# Substitutions in a nanobody designed against an SOS response-associated peptidase

The target is an SOS response-associated peptidase from Hyphomicrobiales.

Target sequence: MSAKVFQSDAPLDERRVIIRRHDGDVEMVELPWGLRLRDGGPGAVNVVRSEGRMFPSHRCLVPASEFRHKSFSFSLAIGDWFYFAGIWQPAIEGWPQAYAILTIEANADIAPFHDRQMAVLTRDQRMAWLDDLVPEEEILRPLPAGTFRVKRHAGTSAQPLLAV

Starting nanobody (VHH), numbered sequentially along the chain: EVQLVESGGGLVQPGGSLRLSCAASGRTSSTFYMGWYRQAPGKGRELVAGIALEEGVTGYADSVKGRFTISRDNAKNTLYLQMNSLRPEDTAVYYCAFVELRKGGKSLSEYTYWGQGTLVTVSS

Here is the predicted structure of the unmutated complex.
């Protein structure tokens, strides 16, 4: 069946497995991407800027091995997979349970292409994020220069990083 | 490459039990998670139960929580779904899935291997 590269502008009803703590257990669940803000307007929200905000609950981890902006993809130079820091929302009237991904200032590897990025956590940071073990400003930070490998893809116009 | 073969489906009365098996052949060491999905007629495929690469991380659809149990036997390279207290709404084709997170050199970040499915019918 299909393998999908995570794409920031994918349709809102695209589902992905995320990891969260729920009722005391760390669990996996498949949720659609895109929140509905009760008072934020009509559109769905795939990404949320993290600077200056707190996320005391409803945190999640979104596993991935790369992300894209336009015709470029970014992956860990070491070749391992990682997590995006995310948040999730219970079902509300007319909108299913869903998740969104947090954004941060781009690290030096990404900055030449776009000034924002999705917040990437290494695998050893997963519990610090999931269980609120450190302040957001310590963990939702750009990773060091040299962390990401950039690869250009031929042909098609890129799917831009939405609101990154 | 991974091939997946499901078995154990069949006809069962409401309240009954079945155990599905998914035998994997080929390489599975890079699997991020394994899961059982189901597809009822006219509906999309939904995740029923999953077990992630990180030990102890499982997940269940709300409709099956407490009734179904996912497990694996690494020595036999086999994924199981124990289904108890079956209900007519559990009727579906059940598919196992193995998801790999690919490394380096490739544009694809994940790939899902699917079995061909096994039919479970819950009816009196």
């Amino acid at each position: 069946m299909s393998a999908k590269v995570f794409q920031s502008d994918a349709p809102l009803d695209e589902r992905r497995v995320i990891i969260r703590r729920h009722d005391g257990d760390v669990e996996m669940v498949e949720l659609p991407w895109g929140l509905r803000l009760r008072d934020g307007g009509p559109g769905a929200v795939n990404v949320v800027r993290s600077e200056g905000r707190m996320f005391p609950s409803h945190r999640c981890l979104v596993p991935a091995s790369e992300f894209r902006h336009k015709s470029f993809s970014f992956s860990l130079a070491i070749g391992d997979w990682f997590y995006f820091a995310g948040i999730w929302q219970p079902a509300i009237e007319g909108w299913p349970q869903a998740y969104a991904i947090l954004t941060i200032e781009a690290n030096a590897d990404i900055a030449p292409f776009h000034d924002r990025q999705m917040a990437v956590l290494t695998r050893d940071q997963r519990m610090a994020w999931l269980d609120d073990l450190v302040p957001e400003e310590e963990i939702l930070r750009p990773l060091p220069a040299g962390t990401f490998r950039v690869k250009r893809h031929a042909g098609t116009s890129a799917q831009p990083l939405l609101a990154v | 490459e991974v091939q997946l073969v499901e078995s154990g489906g069949g006809l069962v009365q409401p309240g009954g039990s079945l155990r599905l098996s998914c035998a994997a052949s080929g390489r599975t060491s890079s699997t991020f998670y394994m899961g059982w999905y189901r597809q009822a007629p006219g509906k999309g495929r939904e995740l029923v139960a999953g077990i992630a690469l990180e030990e102890g991380v499982t997940g269940y659809a709300d409709s099956v929580k407490g009734r179904f149990t996912i497990s694996r036997d690494n020595a036999k390279n086999t994924l199981y779904l124990q289904m108890n207290s079956l209900r007519p709404e559990d009727t579906a084709v059940y598919y196992c899935a193995f998801v790999e997170l690919r490394k380096g050199g490739k544009s694809l970040s994940e790939y899902t291997y699917w079995g061909q499915g096994t039919l479970v019918t819950v009816s009196s």

Every structure and binding outcome described here comes from computation, not from experiment.

## 1. F32H and S107T

The mutant carrying F32H and S107T scores far below the starting design, which remains the running best. In CDR1, F32 originally rests against target I19, P63 and W81, while S107 in CDR3 only grazes target K151. The mutant cannot be placed reliably on the target. A polar histidine probably suits this hydrophobic patch less well than phenylalanine, although the two substitutions are not tested separately.

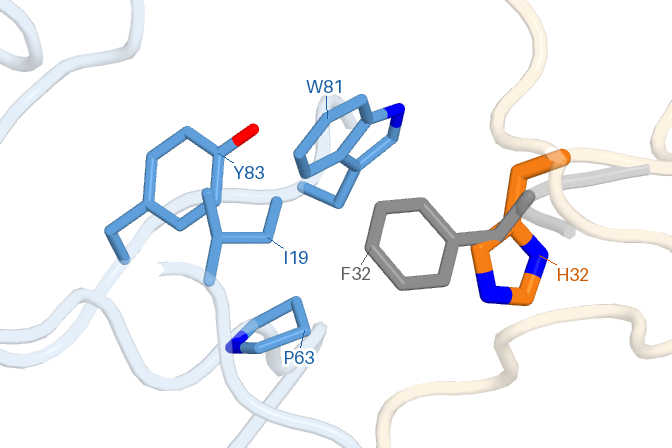
F32H is overlaid on the earlier pose, with the old side chain gray, the new one orange and target I19, P63, W81 and Y83 blue. In every panel, a dashed line is a polar contact in that particular model; the description keeps to bonds found in a majority of the models.

## 2. S109F and E110R

With S109F and E110R in CDR3, the modelled interface deteriorates sharply. Beforehand, S109 brushes target K4, V5 and F6, and E110 forms a backbone hydrogen bond with target K4 and a salt bridge with target R16. No dependable pose remains. Charge reversal would turn attraction to R16 into repulsion, and the bulky phenylalanine may also contribute.

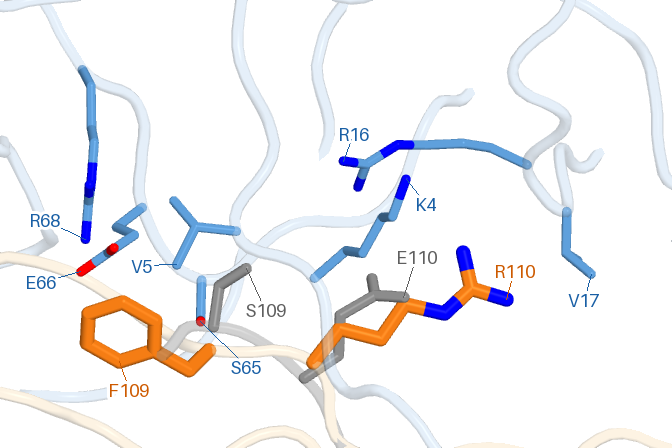
E110R and S109F are superimposed on the earlier pose near target K4, V5, R16 and E66.

## 3. L101I and T112H

The CDR3 pair L101I and T112H is computed to be unfavorable. I101 keeps the leucine's contact with target W81, while the light contact of T112 with target M1, S2 and A3 narrows to M1. As the binder moves, L108 settles against target G79 and D80, but K103 leaves target G79 and W114 leaves target M1. These exchanges do not single out a cause.

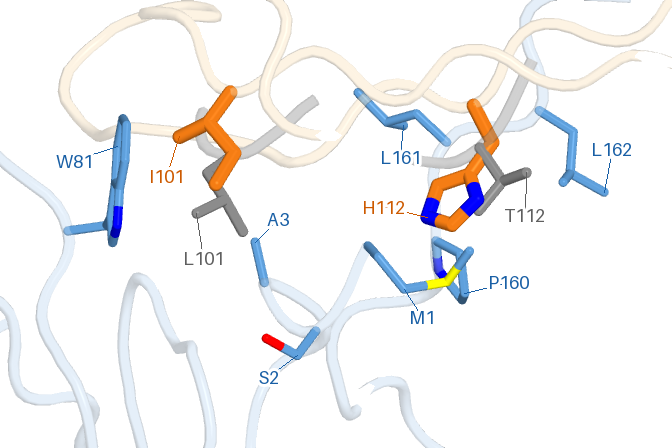
T112H and L101I are shown with target M1, S2, A3 and W81.

## 4. L53Y and G105R

Combining L53Y in CDR2 with G105R in CDR3 makes the modelled interaction much weaker. L53 has no consistent target contact, G105 skims target R149 and K151, and the mutant's placement is uncertain. An arginine beside two positive target residues may be repelled, or either substitution may disturb its loop.

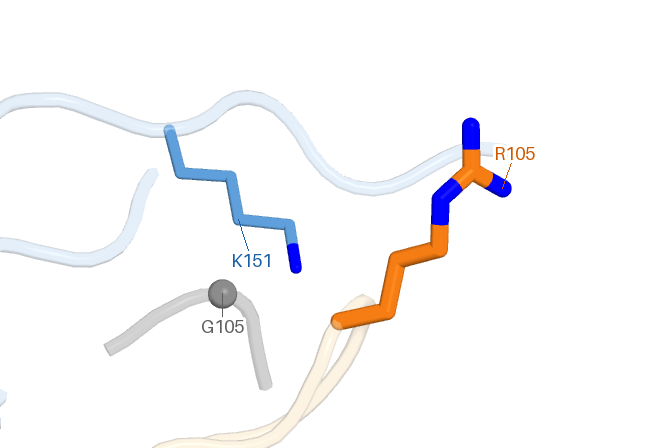
G105R is overlaid on the earlier pose beside target K151.

## 5. L101I and S107L

L101I together with S107L scores far below the running best. L101 originally lies against target W81 and S107 lightly meets target K151, but the mutant has no trustworthy pose. The loss is larger than when L101I accompanies T112H, suggesting that the partner substitution matters.

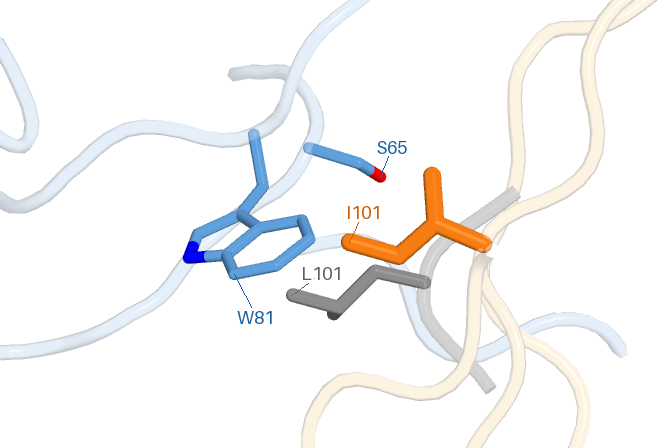
L101I appears with target S65 and W81.

## 6. S107V and L108G

With S107V and L108G in CDR3, the modelled interface improves, and both are carried forward. Position 107 gives up its marginal contact with target K151. Position 108 trades glancing contacts with target V5, S65 and E66 for one with target D9. In the adjusted pose, binder S109 gains a hydrogen bond to target R16, while binder W114 loses target M1. Neither new residue makes a substantial contact here, so the benefit may come from a loop that bends more readily with glycine.

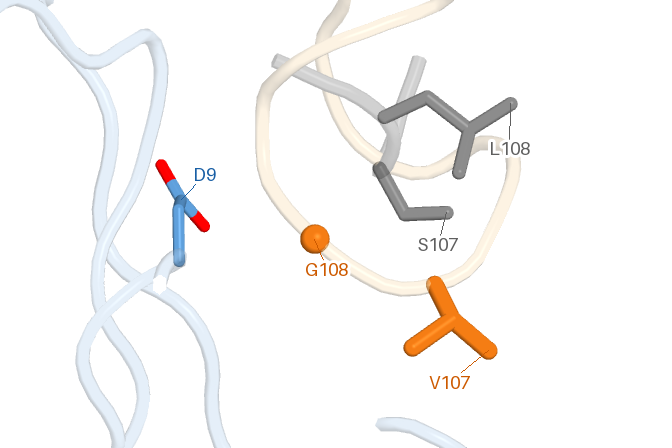
L108G and S107V are shown near target D9, with the old binder laid onto the new pose.

## 7. Y33F and G50L

Y33F in CDR1 with G50L in CDR2 is computed to be highly unfavorable. In the running best, Y33 sits against target V17 and M28, and G50 just reaches the same methionine. The mutant gives no well-defined complex. Leucine may crowd the space around M28, though loss of the tyrosine hydroxyl could also matter.

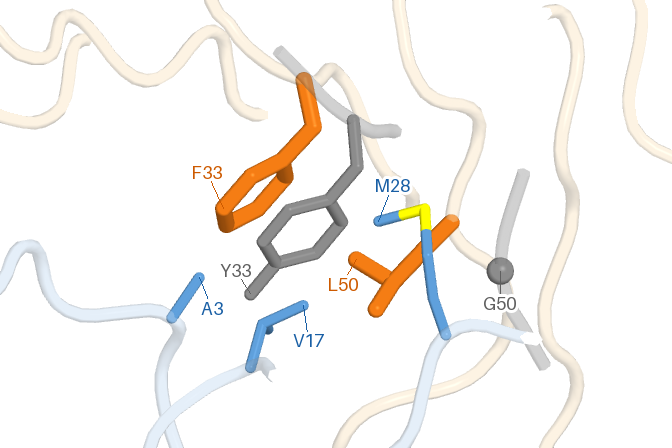
Y33F and G50L are drawn with target A3, V17 and M28.

## 8. E55I and K106R

The mutant with E55I and K106R scores above the running best and replaces it. In CDR2, E55 contacts target I19, hydrogen-bonds to target Y83 and forms a salt bridge with target R126. I55 instead packs against target I19, R126 and M127, suggesting that this largely nonpolar site accommodates a hydrophobic side chain well. In CDR3, R106 makes faint contact with target D9, E66 and R68, where the lysine has no steady partner.

The pose moves, costing binder E54 its salt bridge with target R123 and binder K103 its contact with target G79. Either substitution could account for the net gain.

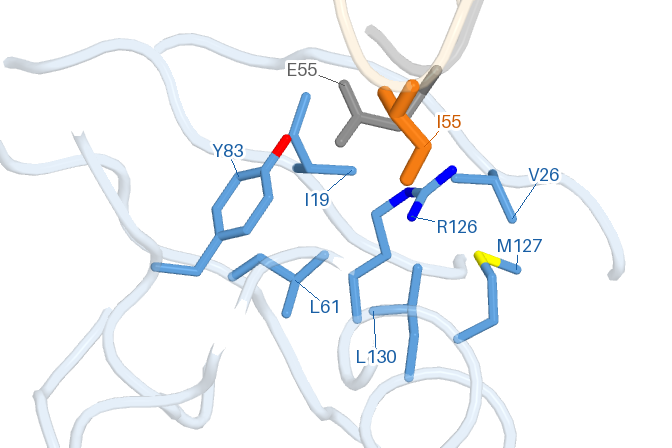
E55I is shown among target I19, Y83, R126 and M127.

## 9. L101I and R106E

After L101I and R106E, the modelled interaction gets much weaker. Position 101 moves from target P63 and W81 to target V45, and position 106 loses its light contacts with target D9, E66 and R68. Binder F32 also leaves target V17 and I19, and binder A52 leaves target M28. Glutamate near the acidic D9 and E66 may help displace the binder, but L101I is not ruled out.

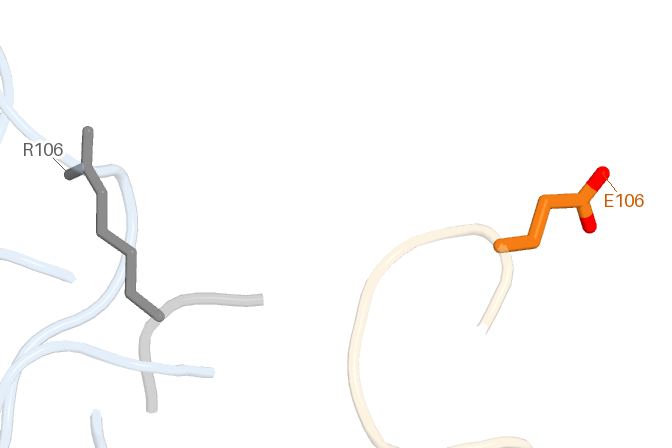
R106E is shown with the old binder laid onto the new pose and no target residue close enough to draw.

## 10. I55V and T58I

The modelled interface deteriorates severely with I55V and T58I in CDR2. Position 55 abandons target I19, R126 and M127 for target H58 and I87. The backbone hydrogen bond between T58 and target M28 disappears, leaving I58 grazing target P56, and binder F32 and A52 lose the same contacts as in mutant 9. Isoleucine can form the same backbone bond as threonine, so the effect is probably indirect, through how CDR2 seats.

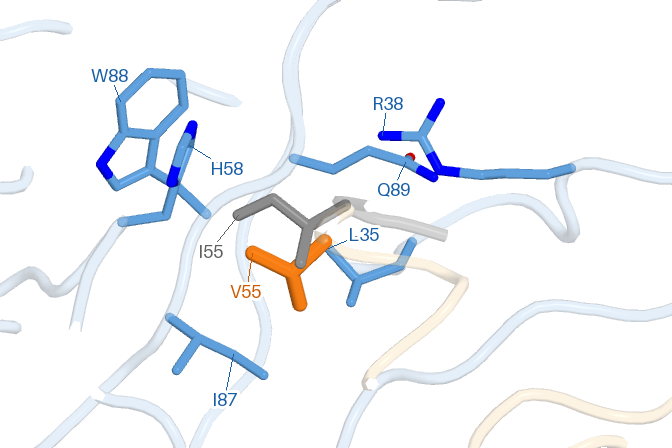
I55V appears near target H58, I87 and W88, with the old binder laid onto the new pose.

## 11. G50A and G59S

G50A and G59S, both in CDR2, score far below the running best. Each glycine makes only slight contact with target M28, whereas both new side chains press against it. The binder shifts, and its L101, K103 and R106 gain contacts with target A64, E66 and W33, respectively. However, T58 loses its backbone hydrogen bond with target M28. Even small side chains may wedge these backbones apart, at a cost that the added packing does not repay.

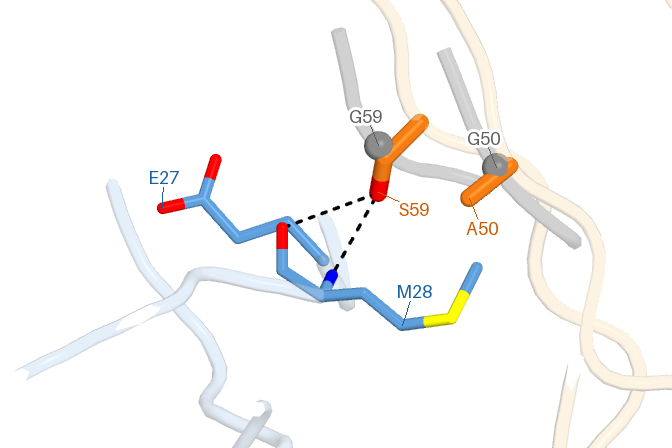
G59S and G50A are shown beside target E27 and M28.

## 12. L101W and G108A

Pairing L101W with G108A is computed to be strongly unfavorable. In the running best, L101 fits against target P63 and W81, and G108 skirts target R16, P63, S65 and E66. No reliable arrangement emerges for the mutant. Tryptophan may be too large for the leucine's site, and alanine may restrict a bend that glycine allows.

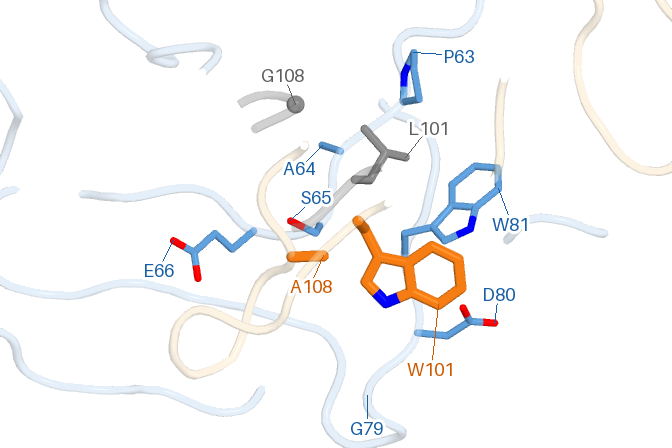
L101W and G108A are overlaid on the earlier pose near target P63, S65, E66 and W81.

## 13. I51L and L101G

With I51L and L101G, the modelled interaction becomes far weaker. I51 in CDR2 has only marginal contact with target M28, whereas L101 packs against target P63 and W81. The mutant's pose is unresolved. Removing the leucine side chain plausibly leaves that hydrophobic patch uncovered, although I51L could also alter CDR2.

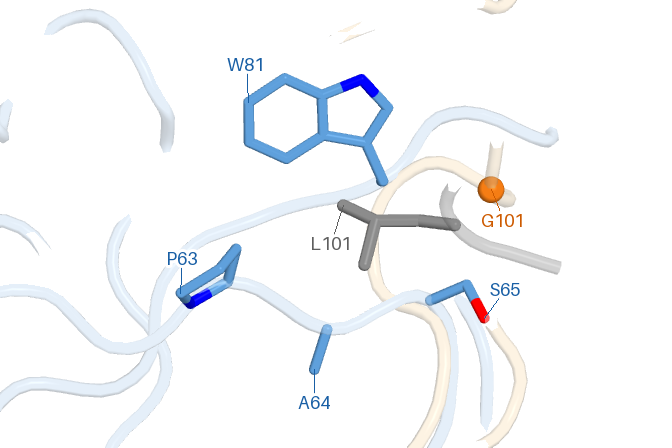
L101G is superimposed on the earlier pose with target P63, A64, S65 and W81.

## 14. T58M and T112W

The mutant bearing T58M and T112W scores far below the running best. T58 originally shares a backbone hydrogen bond with target M28, and T112 has no persistent partner. No credible pose is found, so the contacts do not reveal the cause. As in mutant 10, replacing T58 may unsettle the backbone pairing.

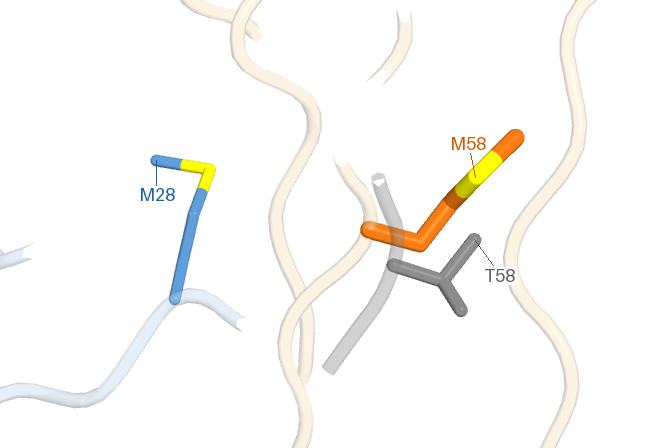
T58M is drawn with target M28.

## 15. G59L and G108R

Introducing G59L and G108R makes the modelled interface deteriorate greatly. G59 lies at the edge of target M28, and G108 brushes target R16, P63, S65 and E66. With both glycines replaced, the binder cannot be positioned with confidence. Either site may lack room for a large side chain, and arginine would also bring positive charge near target R16.

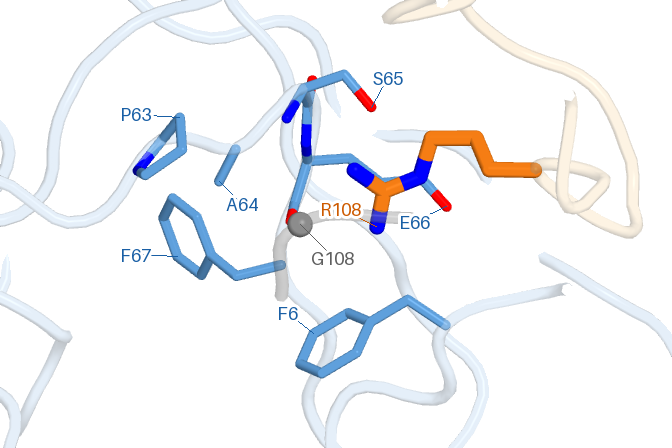
G108R is overlaid on the earlier pose beside target P63, S65, E66 and F67.

## 16. Y33I and G108V

Y33I with G108V is computed to be very unfavorable. The substitutions remove the aromatic ring resting on target V17 and M28 and add a branched side chain where G108 approaches target S65 and E66. The resulting pose is uncertain. Alanine, arginine and valine at 108 all accompany large losses, consistent with a preference for glycine, although each comes with another substitution.

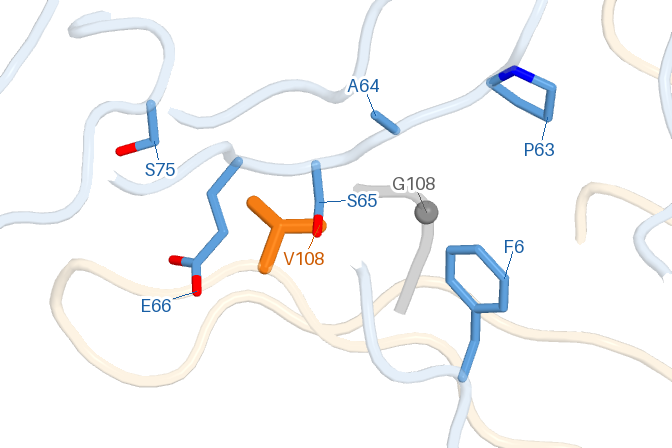
G108V is laid onto the earlier pose near target P63, A64, S65 and E66.

## 17. M34V and A52V

With M34V and A52V, the modelled interaction gets stronger, and this mutant becomes the running best. Position 34 in CDR1 has no steady target contact before or after, while position 52 in CDR2 contacts target M28 in both designs. The pose adjusts so that binder V57 also reaches M28. Binder E54 exchanges a hydrogen bond to target Y83 for one to target W81 and recovers its salt bridge with target R123, while binder F32 loses target V17 and I19.

Valine may fill the space beside M28 better than alanine, but an indirect effect of M34V is also possible.

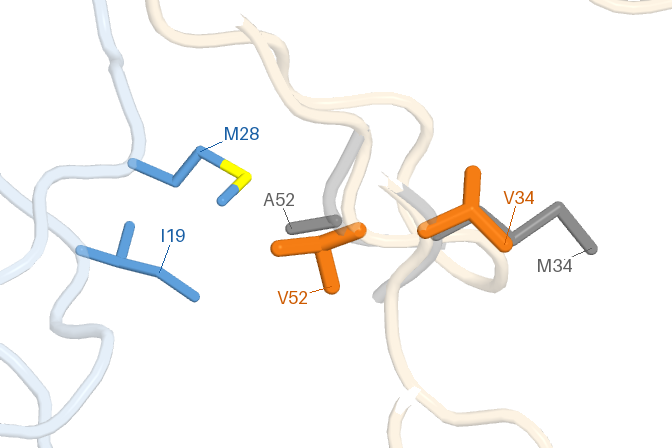
A52V and M34V are shown with target I19 and M28.

## 18. V57Y and G59Y

V57Y and G59Y in CDR2 score far below the running best. V57 lies along target V26, E27 and M28, with G59 just touching M28. The mutant has no dependable pose, possibly because two aromatic rings cannot fit where the binder and target backbones run close together.

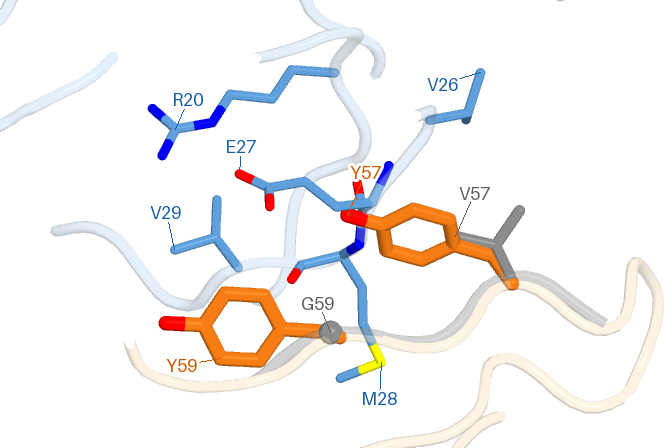
V57Y and G59Y are overlaid on the earlier pose beside target V26, E27, M28 and V29.

## What the predictions favor

The best design overall is mutant 17, which carries M34V, A52V, E55I, K106R, S107V and L108G. It scores far above the starting design, and its interface is predicted with confidence.

Final sequence: EVQLVESGGGLVQPGGSLRLSCAASGRTSSTFYVGWYRQAPGKGRELVAGIVLEIGVTGYADSVKGRFTISRDNAKNTLYLQMNSLRPEDTAVYYCAFVELRKGGRVGSEYTYWGQGTLVTVSS

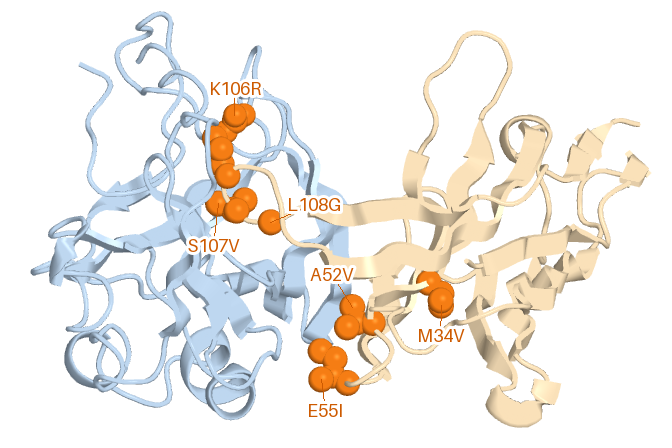
The final complex shows the target in pale blue and the binder in pale orange, with side chains that differ from the start as orange spheres.

The predictions favor hydrophobic coverage of two target patches. Binder F32 and L101 cover target P63 and W81, while binder Y33, V52 and V57 surround target M28. Aromatic residues at 32 and 33, leucine at 101 and compact aliphatic residues at 52 and 57 appear to suit these sites. Binder T58 hydrogen-bonds to the M28 backbone, probably helped by glycines at 50 and 59, and I55 rests against target R126.

Complementary polar contacts accompany this packing. Binder E54, K65 and R106 form salt bridges with target R123, E27 and D9, respectively, and framework Y37 hydrogen-bonds to target E30.

CDR3 is favored when it lies close to the target. In the final model, R102, G104, R106, V107 and G108 make backbone-mediated hydrogen bonds across target R16, S65, E66 and R68. V107, which has no steady contact when introduced, now nestles against target W33, F84 and M118.

The predictions argue against adding side chains at binder positions 50, 59 and 108, replacing F32, Y33, T58 or L101, and reversing the charge at 106 or 110. Because every mutant carries two substitutions, these preferences at individual positions remain inferences.